# Side-chain chemistry between a nanobody and a PadR family regulator

This site on a PadR family transcriptional regulator from Bacillota poses a problem of mixed chemistry. Its helices and loops set leucines, isoleucines and aromatic rings beside lysines and carboxylates, so a binder must cover nonpolar surface without leaving charges stripped of both water and partners.

Target sequence: MPKKSIYFKFDMLILSLLKQRDCCGYEITNSIKELSDGVIDIKEGSLYPSLYKMVDKGYISSKDEYVNRKLRVYYHIEDAGKEYLEQLIKEYLL

Starting nanobody: DVQLVESGGGLVQAGGSLRLSCAASGFTFHYYIMYWGRQAPGKGREWVSGIDPLGEIAAYASSVKGRFTISRDNAKNTLYLQMNNLKPEDTALYYCARVNLLSPGLGPLVYWGQGTQVTVSS

Here is the predicted structure of the unmutated complex.
């Protein structure tokens, strides 16, 4: 039976999105809002603890991109992050 | 509106095969973990199989492992269950489900389809 917790779900969701394509924080918050059917509408700043931790652990990396004279930080999943995501999914699906 | 429509059920003799389909609409299909479940007469719902959003990692109940294969085609918004070597014990209403990982409650909200009947005769 799948095991579930809220913290486990955020890491798994963020890494699943990034495995499909690089995303900025805004794109991640929009995806979370959709995945919760609009109930979870968090601001980009609420993601930073999770994103910083995953960057620090080497699961994701960040790069700066300039769009219309604005700095946007895009996140990219690394091989260690793909391995962690696989573990999270297996534990969820068990 | 979210919709999950199962098809491909029917009557089959033991040892036979069926392929179930689940057509999804009204949401971004490739964002979600998807399940197959079943409910036999007089029993509760039983989880059968699950698959990650990209279709790379699958899990199965012990009763179906090695006989059933879950897959998905994200370009067609469709989930599949290939069922081989069917047994009378596999007789059930089979339904697909979308898993909402970020529900505000203690567990994930699971949105179920209406189901397709599979009947396996001896």
């Amino acid at each position: 039976m799948p095991k579930k917790s809220i913290y486990f779900k955020f890491d798994m969701l963020i890494l699943s999105l990034l495995k499909q394509r690089d995303c900025c924080g805004y794109e991640i918050t929009n995806s979370i809002k959709e995945l919760s059917d609009g109930v979870i509408d968090i601001k980009e700043g609420s993601l930073y603890p999770s994103l910083y931790k995953m960057v620090d652990k080497g699961y994701i990396s960040s790069k700066d991109e300039y769009v219309n004279r604005k700095l946007r930080v895009y996140y990219h999943i690394e091989d260690a992050g793909k391995e962690y995501l696989e573990q999270l999914i297996k534990e969820y699906l068990l | 509106d979210v919709q999950l429509v199962e098809s491909g059920g029917g009557l089959v003799q033991a040892g036979g095969s069926l392929r179930l389909s689940c057509a999804a609409s009204g949401f971004t299909f490739h964002y979600y973990i998807m399940y197959w479940g079943r409910q036999a007469p007089g029993k509760g719902r039983e989880w059968v199989s699950g698959i990650d959003p990209l279709g790379e990692i699958a899990a199965y109940a012990s009763s179906v492992k090695g006989r059933f294969t879950i897959s998905r085609d994200n370009a067609k918004n469709t989930l599949y269950l290939q069922m081989n070597n069917l047994k009378p014990e596999d007789t059930a209403l089979y339904y697909c489900a979308r898993v909402n990982l970020l529900s505000p409650g203690l567990g994930p909200l699971v949105y179920w389809g209406q189901g397709t009947q599979v009947t396996v005769s001896s």

All structures and binding effects here are inferred by computation, not observed. Numbering runs sequentially along each chain rather than following an antibody scheme. Each mutant is made from, and compared with, the incumbent, the best design so far.

## I57E

I57E is disfavored by the calculation. In the binder's CDR2, Ile57 lies against target Glu86 and Ile89, whereas the mutant cannot be placed reliably. A carboxylate probably suits neither the acidic neighbor nor the nonpolar one. The starting design remains the incumbent.

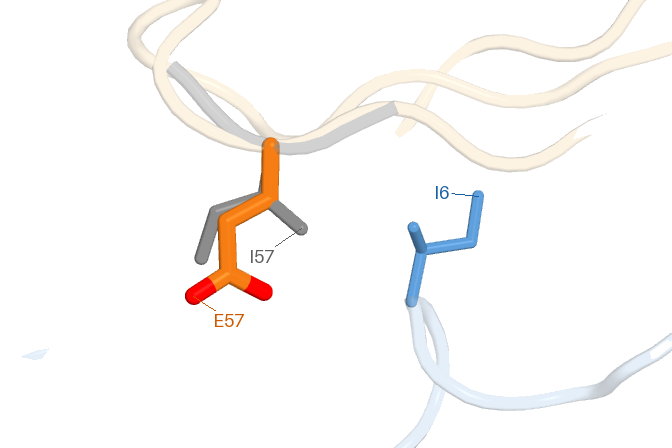
I57E near target Ile6, with the old binder overlaid on the new pose, the old side chain gray, the new one orange and target residues blue. Dashes in these pictures mark polar contacts in a single prediction; some don't hold up in repeat predictions, and the text doesn't count them.

## L54F/N100D

Predicted affinity falls with L54F/N100D. Binder Leu54 rests on target Lys19 and Gln20, while Asn100 in CDR3 hydrogen-bonds to target Asp37. The mutant has no dependable pose and is dropped. Facing one aspartate with another is a plausible cause, though the phenylalanine's effect cannot be separated out.

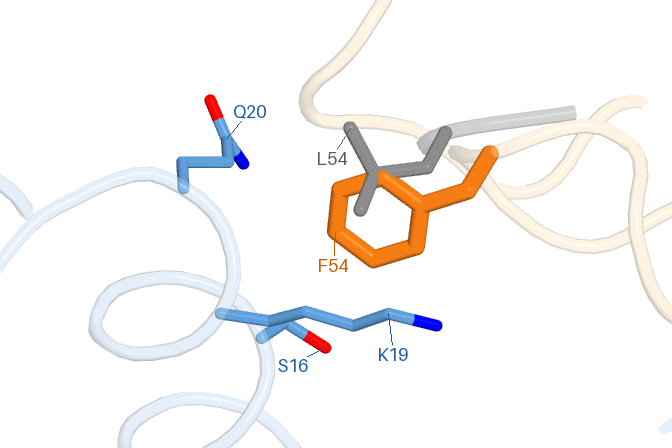
L54F with target Ser16, Lys19 and Gln20.

## L54W/L101I

With L54W/L101I, the modelled interaction gets much stronger. In CDR2, Trp54 keeps target Lys19 and Gln20 and also reaches Ser16 and Leu85. In CDR3, Ile101 retains the leucine's packing against target Met12 and Tyr92 but loses its backbone hydrogen bond to Lys9. Binder Tyr31 trades target Leu17 and Glu34 for Gln20, and binder Thr28 loses its hydrogen bond to Glu34.

The broad indole, spanning two helices, is an attractive explanation, but neither mutation is tested alone. Both enter the incumbent.

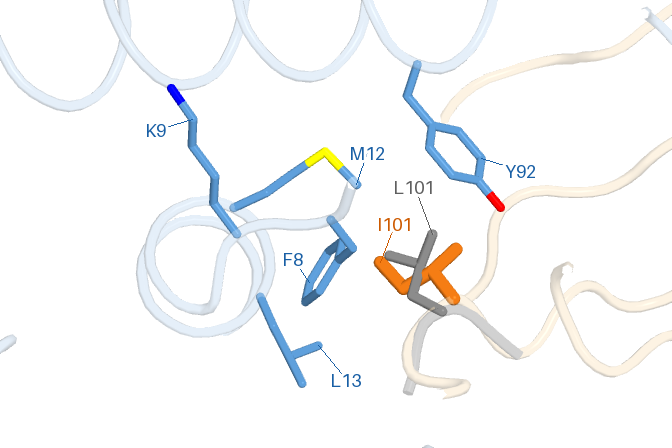
L101I among target Phe8, Lys9, Met12, Leu13 and Tyr92.

## L106P

L106P is expected to enhance affinity and is carried forward. Leu106 in CDR3 has no persistent target contact, and proline only grazes target Lys9. However, binder Ile101 gains a backbone hydrogen bond to that lysine, binder Leu102 packs against it, and binder Pro104 meets target Val39. Proline restricts the backbone, so it may work indirectly by shaping the loop.

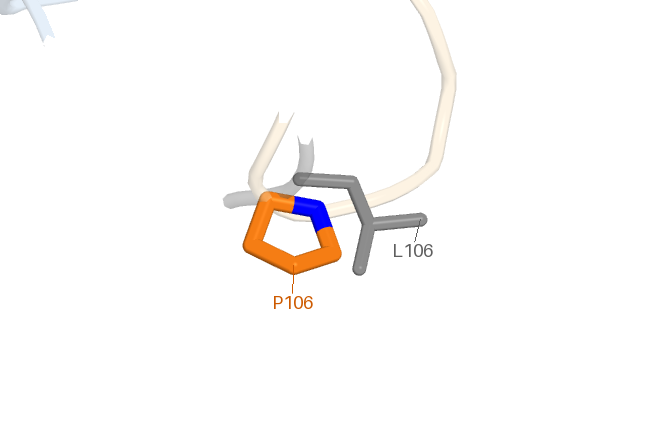
L106P, with no target residue near enough to draw.

## Y31L/A59P

The calculation strongly disfavors Y31L/A59P, and the incumbent stands. Tyr31 in CDR1 normally contacts target Gln20 and Leu35, and Ala59 in CDR2 contacts target Leu93 and Leu94. No convincing complex emerges for the mutant. Losing the aromatic face could be responsible, as could proline's removal of a backbone NH.

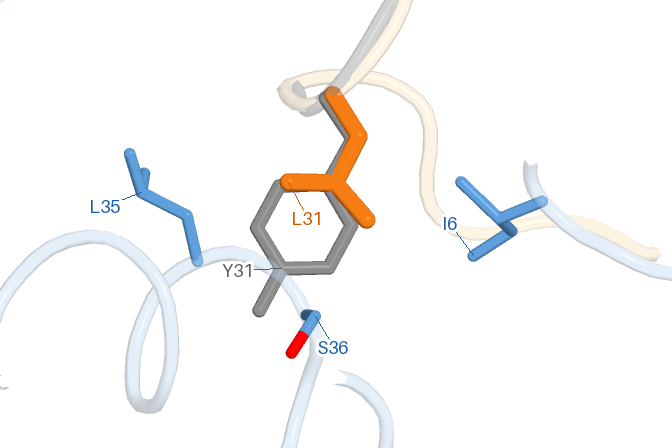
Y31L near target Ile6, Leu35 and Ser36, with the old binder superposed on the new pose.

## A59I

A59I makes predicted affinity fall sharply, so alanine stays. Where binder Ala59 touches target Leu93 and Leu94, isoleucine keeps only Leu93, and binder Trp47 loses target Met1. A branched side chain may be too bulky here, although CDR3 gains some packing and the contacts do not fully explain so large a penalty.

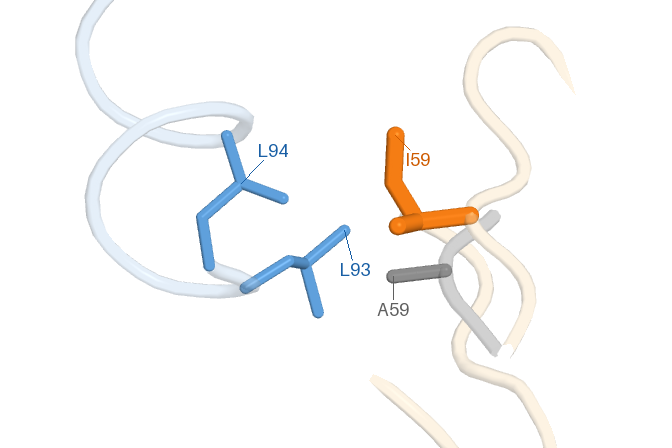
A59I beside target Leu93 and Leu94.

## T28S/G50N

The modelled interaction gets weaker with T28S/G50N. Serine gives up binder Thr28's faint contact with target Glu34, while Asn50 in CDR2 packs against target Leu93, which glycine only brushes. In CDR3, Asn100 loses its hydrogen bond to target Asp37 and Ile101 leaves target Met12. Added bulk may shift how the binder sits. Neither mutation is kept.

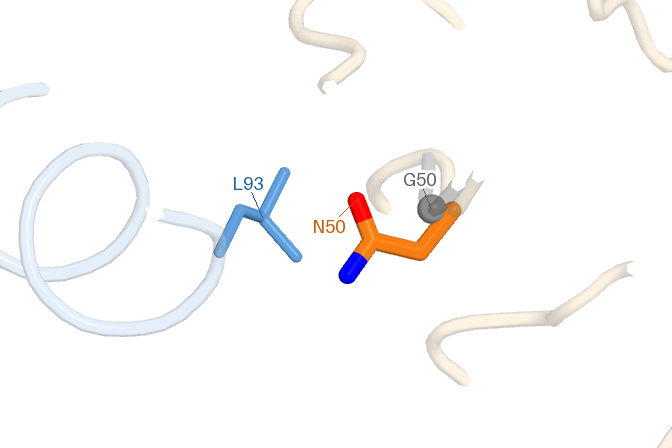
G50N next to target Leu93.

## N100E/I101Q

N100E/I101Q is expected to reduce affinity greatly and is set aside. In the incumbent, Asn100 bonds to target Asp37, and Ile101 packs among target Lys9, Met12 and Tyr92. The mutant's placement is uncertain, but both changes look costly: one brings an acid toward an acid, and the other puts an amide into largely nonpolar surroundings.

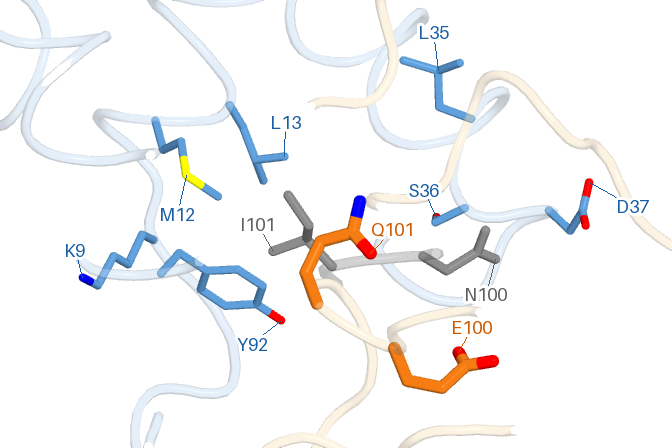
N100E/I101Q with target Lys9, Met12, Leu13, Asp37 and Tyr92.

## D52K/N100I

Predicted affinity drops steeply for D52K/N100I, leaving the incumbent unchanged. Asp52 in CDR2 sits against target Ile89, and lysine both lengthens that side chain and reverses its charge. Isoleucine cannot reproduce binder Asn100's side-chain hydrogen bond to target Asp37. With no trustworthy pose, either remains a possible cause.

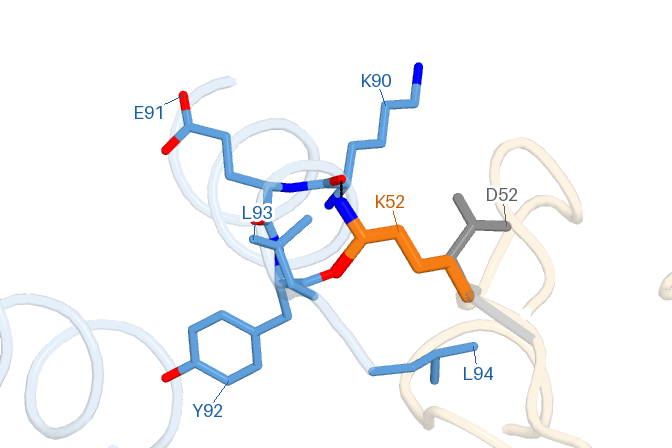
D52K near target Lys90 through Leu94, with the old binder overlaid on the new pose.

## I33V

I33V is heavily disfavored by the calculation. This CDR1 residue packs against target Tyr92 before and after, so its own contacts do not explain the result. Elsewhere, despite some new packing, CDR3 loses the hydrogen bonds from Asn100 to target Asp37 and from Ile101 to target Lys9. Isoleucine's extra carbon may help seat the whole binder, and it is retained.

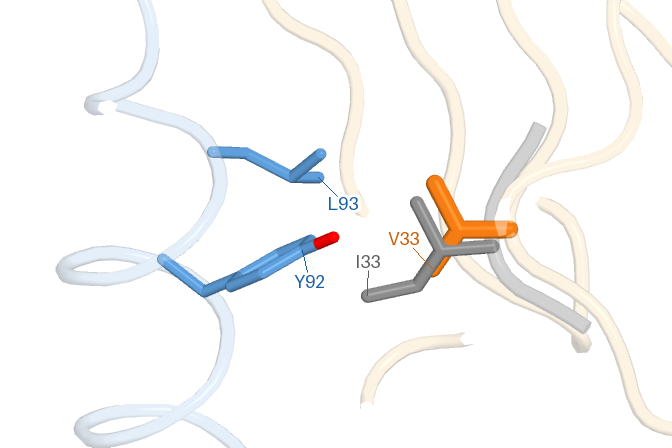
I33V beside target Tyr92 and Leu93.

## Y35V/R98N

With Y35V/R98N, the modelled interaction becomes far weaker, and the pair is discarded. Binder Tyr35 only skims target Met1, Tyr92 and Leu93, but Arg98 in CDR3 forms a salt bridge with target Asp37. The mutant yields no reliable pose. Losing the charge pair is a likely cost, though valine might also leave a gap beneath the loops.

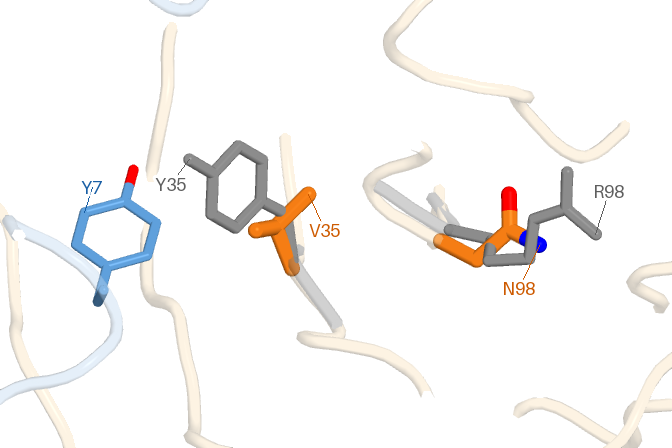
Y35V/R98N with target Tyr7, the old binder superposed on the new pose.

## H30Y/L102N

H30Y/L102N brings a large fall in predicted affinity and is not kept. In CDR1, Tyr30 preserves histidine's backbone hydrogen bond to target Gln20 and adds packing there. In CDR3, Leu102 lies against target Lys9, Phe10 and Leu13, whereas asparagine finds no lasting partner. That lost hydrophobic contact is the likelier cause, although the mutant does not isolate it.

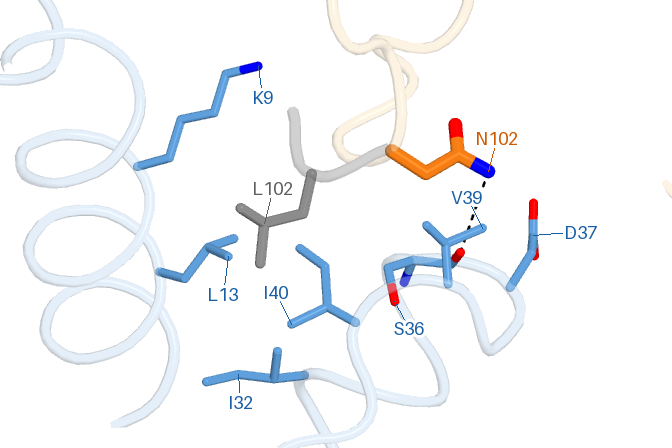
L102N with target Lys9, Leu13, Ile32, Ser36, Asp37, Val39 and Ile40.

## Y32T

Y32T is expected to reduce affinity substantially, so tyrosine remains. Tyr32 in CDR1 covers target Leu35, and threonine makes no sustained contact, presumably because it is too short. Binder Asn100 also loses its bond to target Asp37. A new hydrogen bond from binder Arg98 to the backbone of target Leu35 apparently cannot compensate.

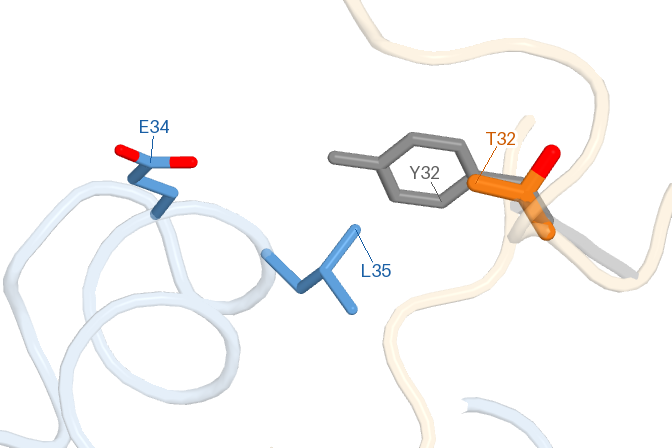
Y32T beside target Glu34 and Leu35.

## Y35S/I57V

The calculation disfavors Y35S/I57V, and the incumbent holds. Binder Val57 keeps isoleucine's target partners, Glu86, Ile89 and Lys90, while binder Ser35 loses tyrosine's light contacts. Target Lys9 also loses its hydrogen bond to binder Ile101 and its packing with binder Leu102. The smaller side chains may support the interface less well.

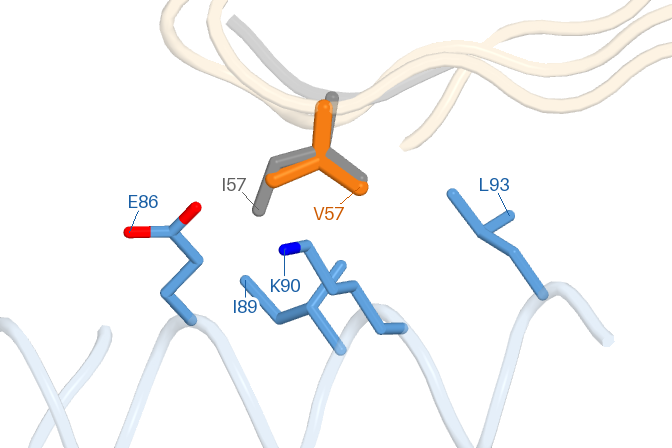
I57V among target Glu86, Ile89, Lys90 and Leu93.

## S103V

S103V weakens the modelled interaction. Ser103 in CDR3 just reaches target Ile40, and valine makes fuller contact with target Ser36 and Val39. Yet binder Leu102 comes away from target Lys9 and Phe10, and binder Ile101 loses its backbone bond to Lys9. The local gain seems to displace useful neighbors, and serine stays.

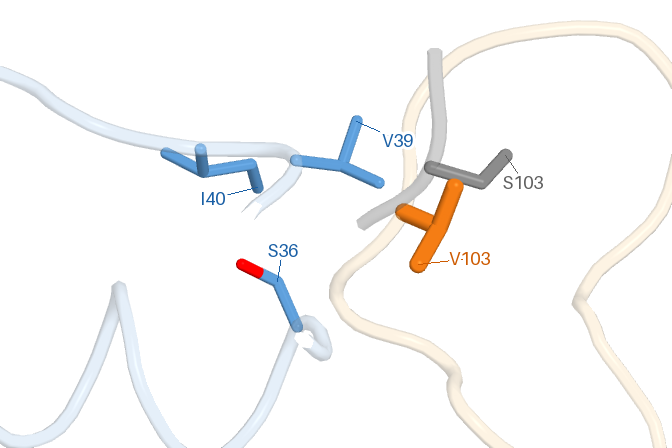
S103V with target Ser36, Val39 and Ile40.

## T28R/Y35W

Predicted affinity rises with T28R/Y35W, and both CDR1 mutations join the incumbent. Where binder Thr28 hardly reaches target Glu34, the longer, positive arginine forms a salt bridge. Binder Trp35 keeps only a glancing contact with target Leu93. Elsewhere, binder Tyr31 exchanges target Leu35 for Leu17, and binder Leu102 gains target Ile40. The charge pair is the simplest explanation, but tryptophan may contribute indirectly.

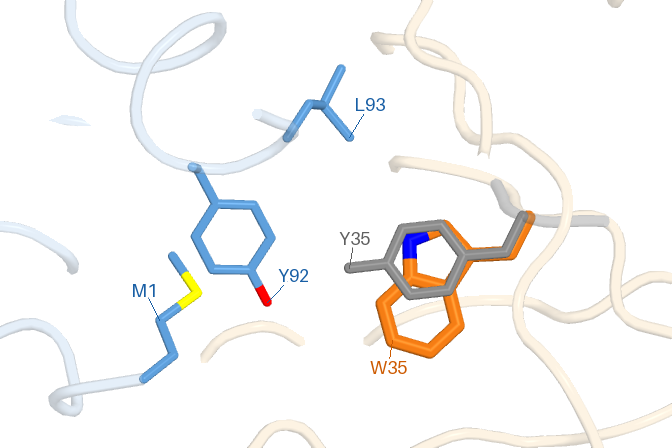
Y35W near target Met1, Tyr92 and Leu93.

## T28R/Y35W/L54W/L101I/L106P

The best design overall combines these five mutations. The calculation strongly favors it over the start, and its interface is predicted with confidence.

Final nanobody: DVQLVESGGGLVQAGGSLRLSCAASGFRFHYYIMWWGRQAPGKGREWVSGIDPWGEIAAYASSVKGRFTISRDNAKNTLYLQMNNLKPEDTALYYCARVNILSPGPGPLVYWGQGTQVTVSS

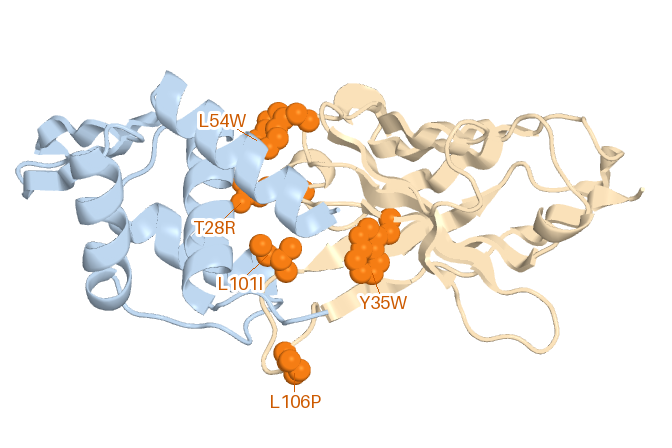
The whole final complex, with the target pale blue, the binder pale orange and side chains that differ from the start as orange spheres.

## What this target wants from a binder

The predictions favor an aliphatic CDR3 core, with Ile101 against target Met12 and Tyr92, and Leu102 against target Phe10, Leu13 and Ile40. Binder Pro106 may shape this loop, and in the final model it makes the backbone hydrogen bond to target Lys9.

Around that core they favor aromatics at binder positions 31, 32 and 54, covering target Leu17, Leu35 and Leu85 respectively. The target's C-terminal region is suited by isoleucines at binder positions 33 and 57 and a small alanine at 59. A large ring at binder position 35 also appears preferable, though only paired mutations support this.

Target charges get complementary partners: binder Arg28 for Glu34, binder Glu56 for Lys19, and binder Arg98 and Asn100 for Asp37. The predictions argue against acids at binder positions 57 and 100, polar replacements at 101 and 102, and trimming 32 or 33. Extra bulk at 50, 59 or 103 also looks risky, because packing in one place can come at the expense of contacts elsewhere.